The target was small ribosomal subunit protein bS20 from Candidatus Marinimicrobia.

Target sequence: MPVKKTIAKRIRQAEKSEQYNRHYKSMLKTSIKKVLAAQDKTTAEPLLRAATAVIDKVVTKGVIHRNKGANQKERIQRYFSKLS

Starting nanobody, numbered sequentially along the chain: QVQLVESGGGLVQAGGSLRLSCAASGSTSSVFSMGWYRQAPGKQRELVATIIIFNITIYADSVKGRFTISRDNAKNTVYLQMNSLKPEDTAVYYCRHERDVGGGTVDYWGQGTQVTVSS

Structure prediction before any mutation:
Amino acid sequence: MPVKKTIAKRIRQAEKSEQYNRHYKSMLKTSIKKVLAAQDKTTAEPLLRAATAVIDKVVTKGVIHRNKGANQKERIQRYFSKLS
Amino acid sequence: QVQLVESGGGLVQAGGSLRLSCAASGSTSSVFSMGWYRQAPGKQRELVATIIIFNITIYADSVKGRFTISRDNAKNTVYLQMNSLKPEDTAVYYCRHERDVGGGTVDYWGQGTQVTVSS
Repeated sequence: MPVKKTIAKRIRQAEKSEQYNRHYKSMLKTSIKKVLAAQDKTTAEPLLRAATAVIDKVVTKGVIHRNKGANQKERIQRYFSKLS
Repeated sequence: QVQLVESGGGLVQAGGSLRLSCAASGSTSSVFSMGWYRQAPGKQRELVATIIIFNITIYADSVKGRFTISRDNAKNTVYLQMNSLKPEDTAVYYCRHERDVGGGTVDYWGQGTQVTVSS
């Protein structure tokens, strides 16, 4: 009965997933910060496109839930709309 | 410390192709993005193409479908394949790297390589 092997495999898979998620969550945070630091629409527009694409990717990869992805898109789009 | 070296620029006829390369030396930790900007005489520097995390690519509208950005992680090199070149693509092309430093990014720029497209 290979219960110990099954548990060890699940622990290794969980640890790998956690490292993957932390890495990509950190890069997502950086992408969003760059949008929120931009001072005009010309500077912000390519950053918004990049951050939107990163959000979509991390949702698709299961790194974050789709509701969190939607909330972050709304946040950065709202910020962008207020820039001159 | 990161040093960037561009190569591959030159003179080419309209409709021709060029491939730019940008090799990074020094510390290579925490790469956030690698990309290309260009500046024509009398104009502001503008984004051409960039690769960010997940190999997501962003292109200026003026180069979409003609230019392709790619990277070789083992060599810390980013490439710009430029096809169907037009005289309006004439500019100095600059390589840019951004490194994640835990609360933002630090920019590194190359010296630039001239691309001249004759009619």

All structures and binding outcomes described here were predicted by computer, and none was measured.

## Design 1: F32Y, I52V and Y59K

The swaps F32Y in the nanobody's CDR1 and I52V and Y59K in CDR2 gave a better predicted binder, which became the reference. F32 had rested against target M27, T30, S31 and K34. Tyrosine kept the last three contacts and added a hydrogen bond to S31, which phenylalanine's side chain cannot make. The smaller V52 only grazed target A50, where isoleucine had packed, while K59 preserved a backbone hydrogen bond to target R49. The new bond was a plausible source of the gain, but no swap was isolated.

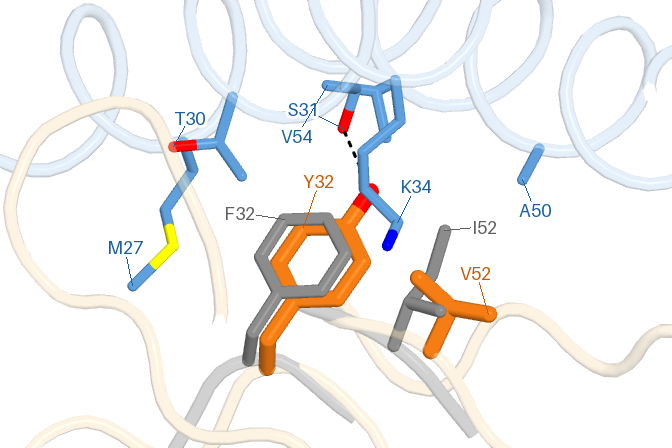
F32Y and I52V near target M27, S31, K34 and A50, with old side chains gray, new ones orange and target residues blue. These views use one predicted model apiece and draw its polar contacts as dashes; some don't hold up in repeat predictions, and the text doesn't count them.

## Design 2: S30A, Y32F and G104M

Combining S30A, Y32F and G104M put the design far behind the reference in the prediction, with no reliable binding arrangement. Binder S30 had made no lasting contact, and Y32F removed the hydroxyl available to target S31. Since the starting design had accommodated F32, suspicion also fell on M104, which added bulk where glycine had brushed target T30.

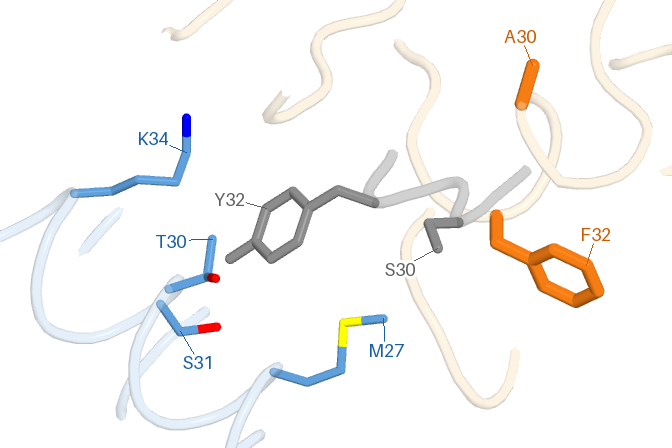
Y32F and S30A overlaid on the reference pose, near target M27, T30, S31 and K34.

## Design 3: F54P, D100W and G103L

With F54P, D100W and G103L, the nanobody was expected to be a much weaker binder and could not be placed with confidence. F54 had lain against target Y24, K57 and V58. In CDR3, D100 had hydrogen-bonded to target S26 and T30, and the G103 backbone to target K33. An aromatic ring, a carboxylate and a flexible glycine were removed at once, so their effects could not be separated.

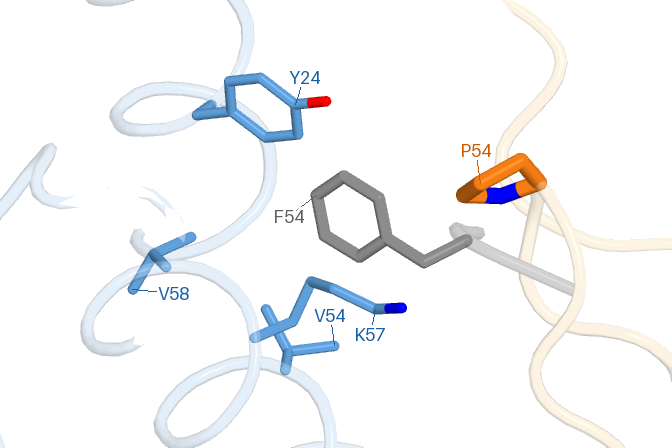
F54P overlaid on the reference pose, beside target Y24, V54, K57 and V58.

## Design 4: I58L, K59H and D100E

The swaps I58L, K59H and D100E produced a poorer predicted binder. L58 still touched target R49 and A50 but lost isoleucine's contact with P46, and H59 lacked the backbone bond to target R49. E100, despite its extra methylene, retained the hydrogen bonds to target S26 and T30 and the packing against M27. The lost contacts pointed toward the CDR2 swaps, without clearing glutamate.

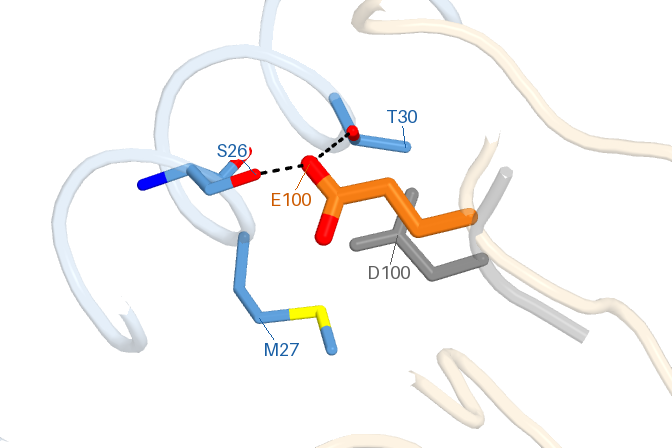
D100E beside target S26, M27 and T30.

## Design 5: Y32L

On its own, Y32L was predicted to be strongly deleterious, and no dependable complex emerged. Tyrosine had spanned target T30, S31 and K34 while hydrogen-bonding to S31. Leucine offered neither a flat ring nor a hydroxyl, suggesting that hydrophobicity alone was insufficient on this stretch of helix.

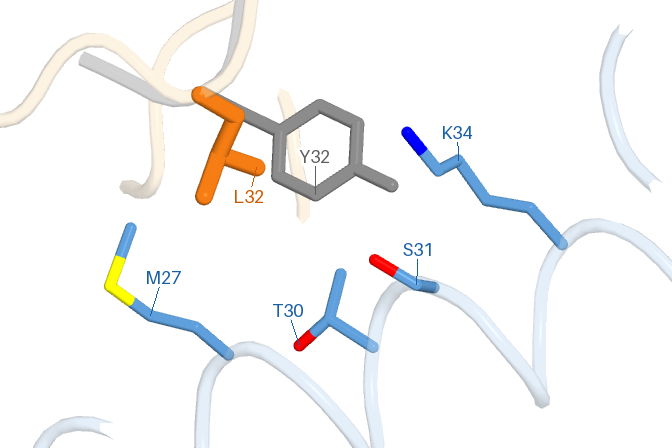
Y32L next to target M27, T30, S31 and K34.

## Design 6: Y32R

Y32R came out far behind in the prediction, leaving the nanobody's placement uncertain. Arginine can donate hydrogen bonds, but it brought a positive charge to a position that had packed against target K34. Repulsion may have compounded the loss of the ring.

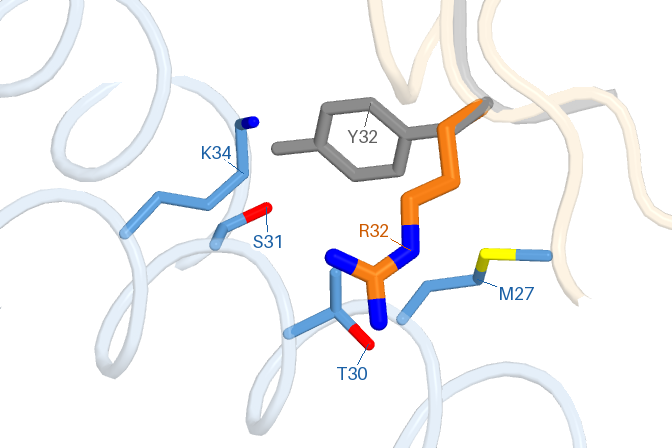
Y32R superimposed on the reference pose, with target M27, T30, S31 and K34.

## Design 7: V52T, D100S and G103L

A design carrying V52T, D100S and G103L was a much poorer predicted binder, without a well-defined binding mode. Threonine added polarity near target A50. Serine, shorter than aspartate and uncharged, may have been unable to engage both target S26 and T30, and leucine may have disturbed the backbone bond from position 103 to target K33. G103L had also appeared in design 3, likewise in company, so its own cost remained unknown.

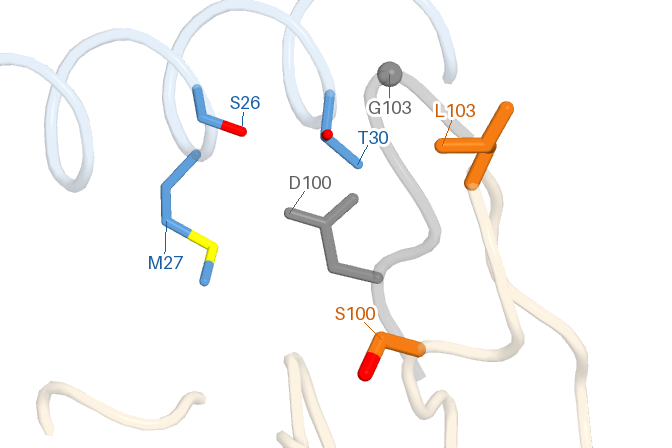
D100S and G103L overlaid on the reference pose, near target S26, M27 and T30.

## Design 8: V52P

V52P was expected to yield a far weaker binder, and no convincing complex was found. Valine's marginal contact with target A50 did not explain so large an effect. Proline restricts the backbone and lacks an amide hydrogen, so it may have distorted CDR2 and displaced the adjacent binder residues I53 and F54.

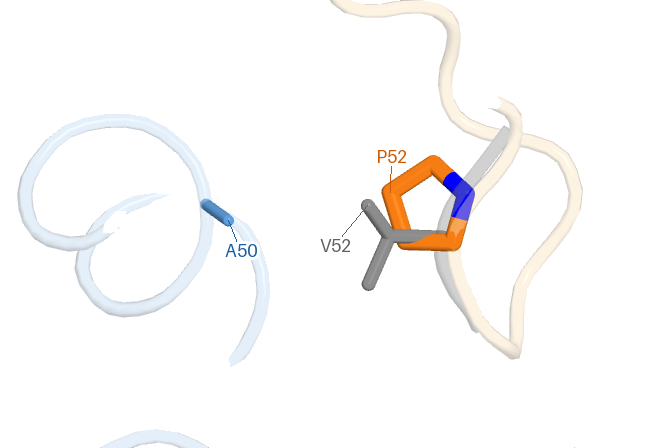
V52P superimposed on the reference pose, beside target A50.

## Design 9: I53K

Swapping I53 for lysine, I53K, was predicted to be highly deleterious, and the nanobody had no settled position. Isoleucine had nestled against target M27 and V54, both nonpolar. Burying a charged amine there would mean shedding water without gaining a partner, a likely reason for the result.

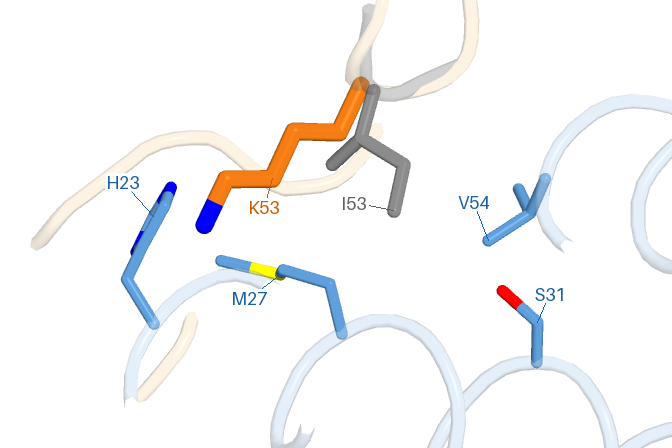
I53K overlaid on the reference pose, among target H23, M27, S31 and V54.

## Design 10: Y32T

Y32T made a much poorer predicted binder, whose contacts could not be assigned reliably. Threonine retained a hydroxyl but held it close to the backbone. It probably lacked both the reach to bond with target S31 and the surface to cover T30 and K34 as tyrosine had.

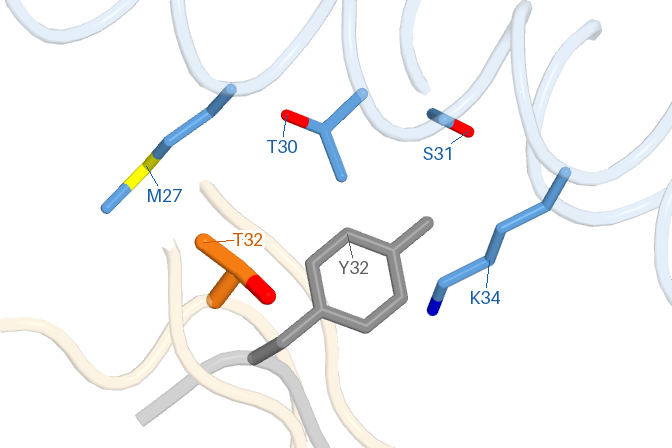
Y32T beside target M27, T30, S31 and K34.

## Design 11: T105S

The CDR3 swap T105S came out behind in the prediction. Serine kept threonine's hydrogen bond to target K34, and binder D100 even gained packing against target S26, so the contacts did not account for the decline. Threonine's methyl group may have helped to shape the loop.

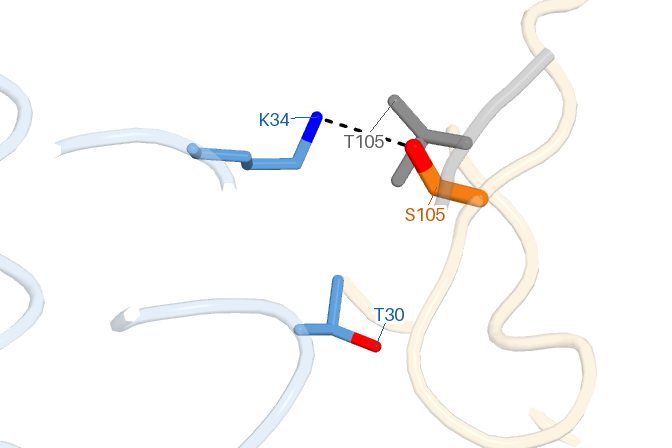
T105S near target T30 and K34.

## Design 12: I58T

With I58T, the nanobody was expected to be a much weaker binder, and it found no trustworthy fit. Isoleucine had packed against target P46, R49 and A50. Threonine kept the branched shape but was smaller and polar, probably a poor match for a surface formed by a proline ring, an arginine's hydrocarbon stem and an alanine methyl.

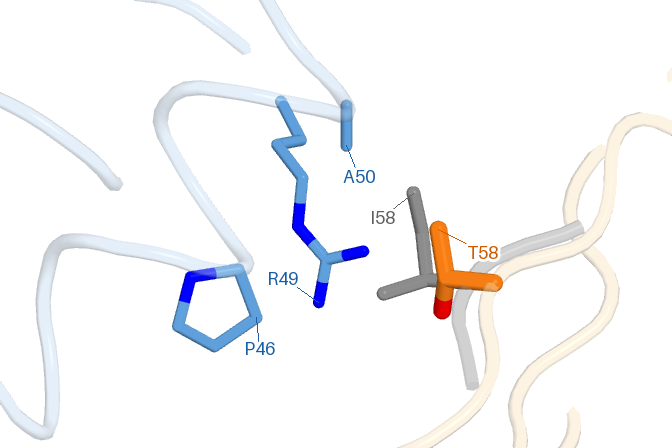
I58T overlaid on the reference pose, against target P46, R49 and A50.

## Design 13: Y32L, I53F and I58L

Together, Y32L, I53F and I58L were predicted to be severely deleterious, and the binding arrangement was unresolved. Y32L had done as much alone in design 5 and could have explained the result. Phenylalanine might also have crowded target M27 and V54, and L58 might again have missed target P46, but neither effect could be established here.

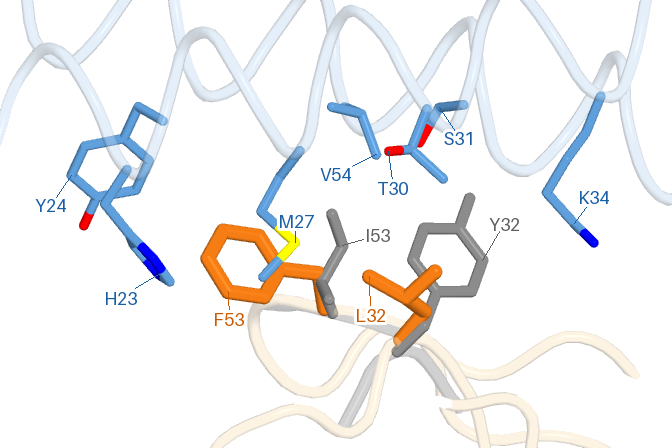
Y32L and I53F superimposed on the reference pose, near target Y24, M27, S31, K34 and V54.

## Design 14: R96K

R96K, at the base of CDR3, came out far ahead in the prediction and became the new reference, retaining the swaps of design 1. Arginine had held its positive charge close to target K34, whereas lysine made no persistent contact with the target. Both residues are positive, so the gain probably reflected where the charge sat, with less repulsion near K34. In this complex, binder Y32 also reached target M27, and the backbones of binder G103 and G104 hydrogen-bonded to target S26 and T30, respectively, consistent with a more closely seated CDR3.

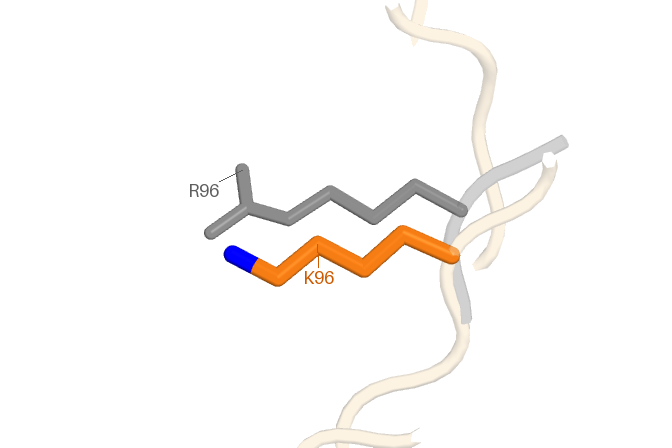
R96K, with no target residue near enough to be drawn.

## Design 15: D100T

Against the new reference, D100T gave a far poorer predicted binder. Aspartate had hydrogen-bonded to target S26 and T30 and rested against S26 and M27, while threonine maintained none of these contacts. Elsewhere, binder Y32 lost target M27, and binder F54 exchanged target V58 for V54. Because E100 had preserved both bonds in design 4, a carboxylate appeared well suited to accepting hydrogen bonds at this polar patch.

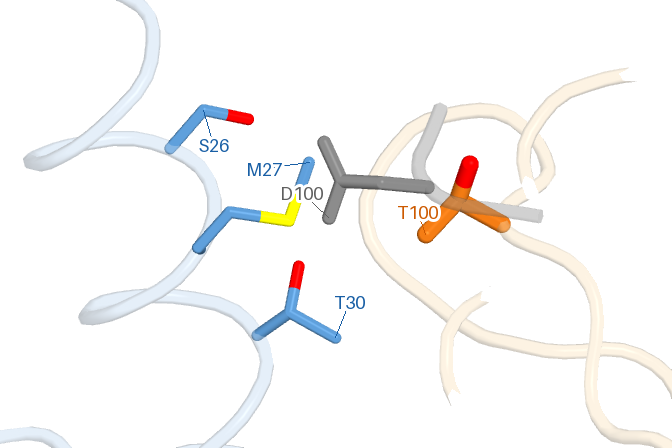
D100T next to target S26, M27 and T30.

## Design 16: E98S, G102R and G104N

The CDR3 swaps E98S, G102R and G104N left the design far behind in the prediction, with no credible docking arrangement. E98S removed the charge that had formed a salt bridge with target K34. The other swaps put side chains where G102 had skimmed target S26 and the G104 backbone had bonded to target T30. Lost attraction, crowding or a reshaped loop could each have contributed.

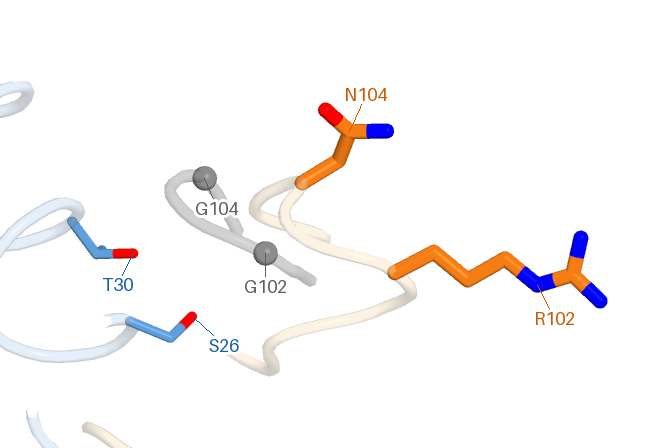
G104N and G102R overlaid on the reference pose, beside target S26 and T30.

## Design 17: I56W, G103H and G104Y

Introducing I56W, G103H and G104Y was expected to give a far weaker binder, and its orientation on the target was unclear. I56 had fitted against target A53 and V54, while the two glycines had made backbone bonds to target S26, K33 and T30. Three rings probably demanded more room than these close contacts allowed, although no single swap could be blamed.

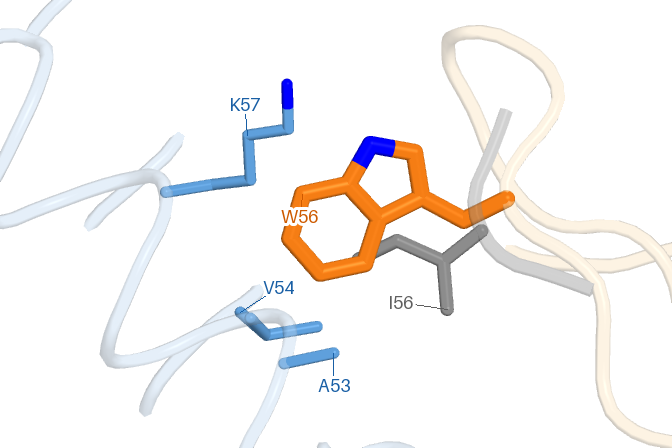
I56W superimposed on the reference pose, near target A53, V54 and K57.

## Design 18: G104R

G104R alone was predicted to be strongly deleterious, with no reliable complex. Glycine had brought its backbone within hydrogen-bonding distance of target T30. Methionine, asparagine and tyrosine at this position had all appeared in designs that fared similarly, albeit alongside other swaps. A need for glycine's small size or backbone freedom fitted that pattern better than an effect of charge alone.

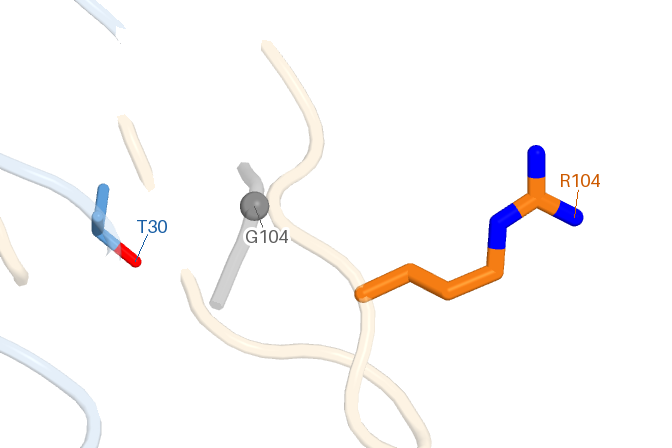
G104R overlaid on the reference pose, beside target T30.

## Design 19: Y32E

Y32E resulted in a much poorer predicted binder that could not be positioned with any certainty. Glutamate might in principle have paired with target K34, but it gave up the ring that had covered target M27, T30, S31 and K34. Leucine, arginine, threonine and glutamate differ widely in chemistry, so loss of aromatic packing was the simplest shared explanation.

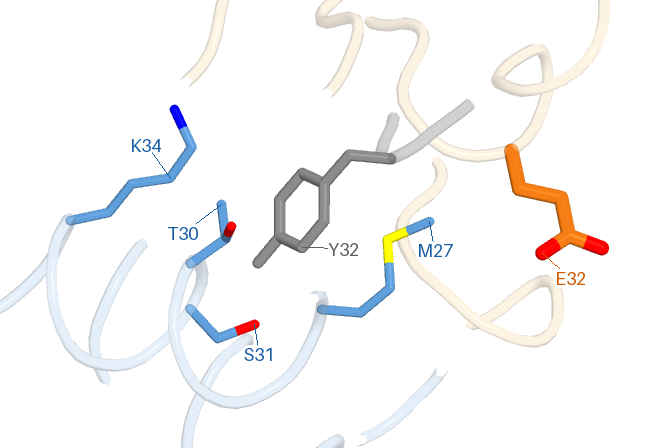
Y32E superimposed on the reference pose, with target M27, T30, S31 and K34.

## The final design and the target's preferences

Design 14, carrying F32Y, I52V, Y59K and R96K, was the best overall. It was a far better predicted binder than the starting nanobody, although its interface was modelled with only moderate confidence.

Final sequence: QVQLVESGGGLVQAGGSLRLSCAASGSTSSVYSMGWYRQAPGKQRELVATIVIFNITIKADSVKGRFTISRDNAKNTVYLQMNSLKPEDTAVYYCKHERDVGGGTVDYWGQGTQVTVSS

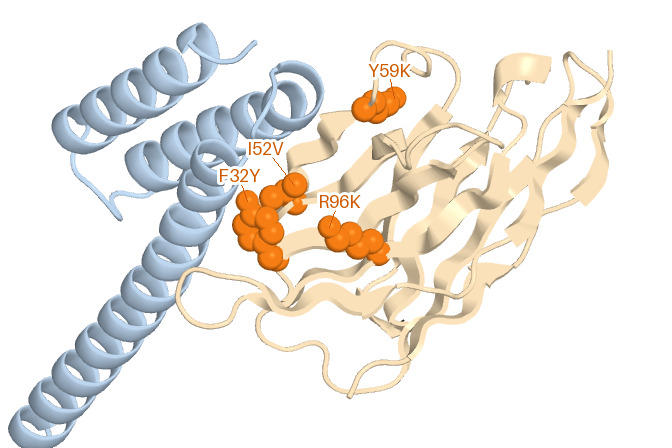
The final complex, with the target pale blue, the binder pale orange and side chains that differ from the start as orange spheres.

On this helical surface, the predictions favored an aromatic residue at binder position 32, with tyrosine able both to cover target M27, T30 and K34 and to hydrogen-bond to S31. In CDR2 they favored hydrophobic side chains: I53 against target Y24, M27 and V54, and I58 against target P46, R49 and A50. Binder F54 extended this packing to target Y24, K57, V58 and K61, and binder I56 to target A53 and V54, though neither was varied alone.

In CDR3, the favored pattern was polar and compact: aspartate at 100 for target S26 and T30, glycine at 104 for a close backbone approach, and threonine over serine at 105. Binder G103 and the salt bridge from binder E98 to target K34 also seemed worth keeping, on the weaker evidence of combined swaps. At binder position 96, lysine was strongly preferred to arginine, apparently because it kept positive charge clear of target K34.

The predictions argued against nonaromatic residues at binder position 32, proline at 52, charge at 53, a small polar residue at 58, loss of the carboxylate at 100, and bulk in the glycine-rich stretch of CDR3.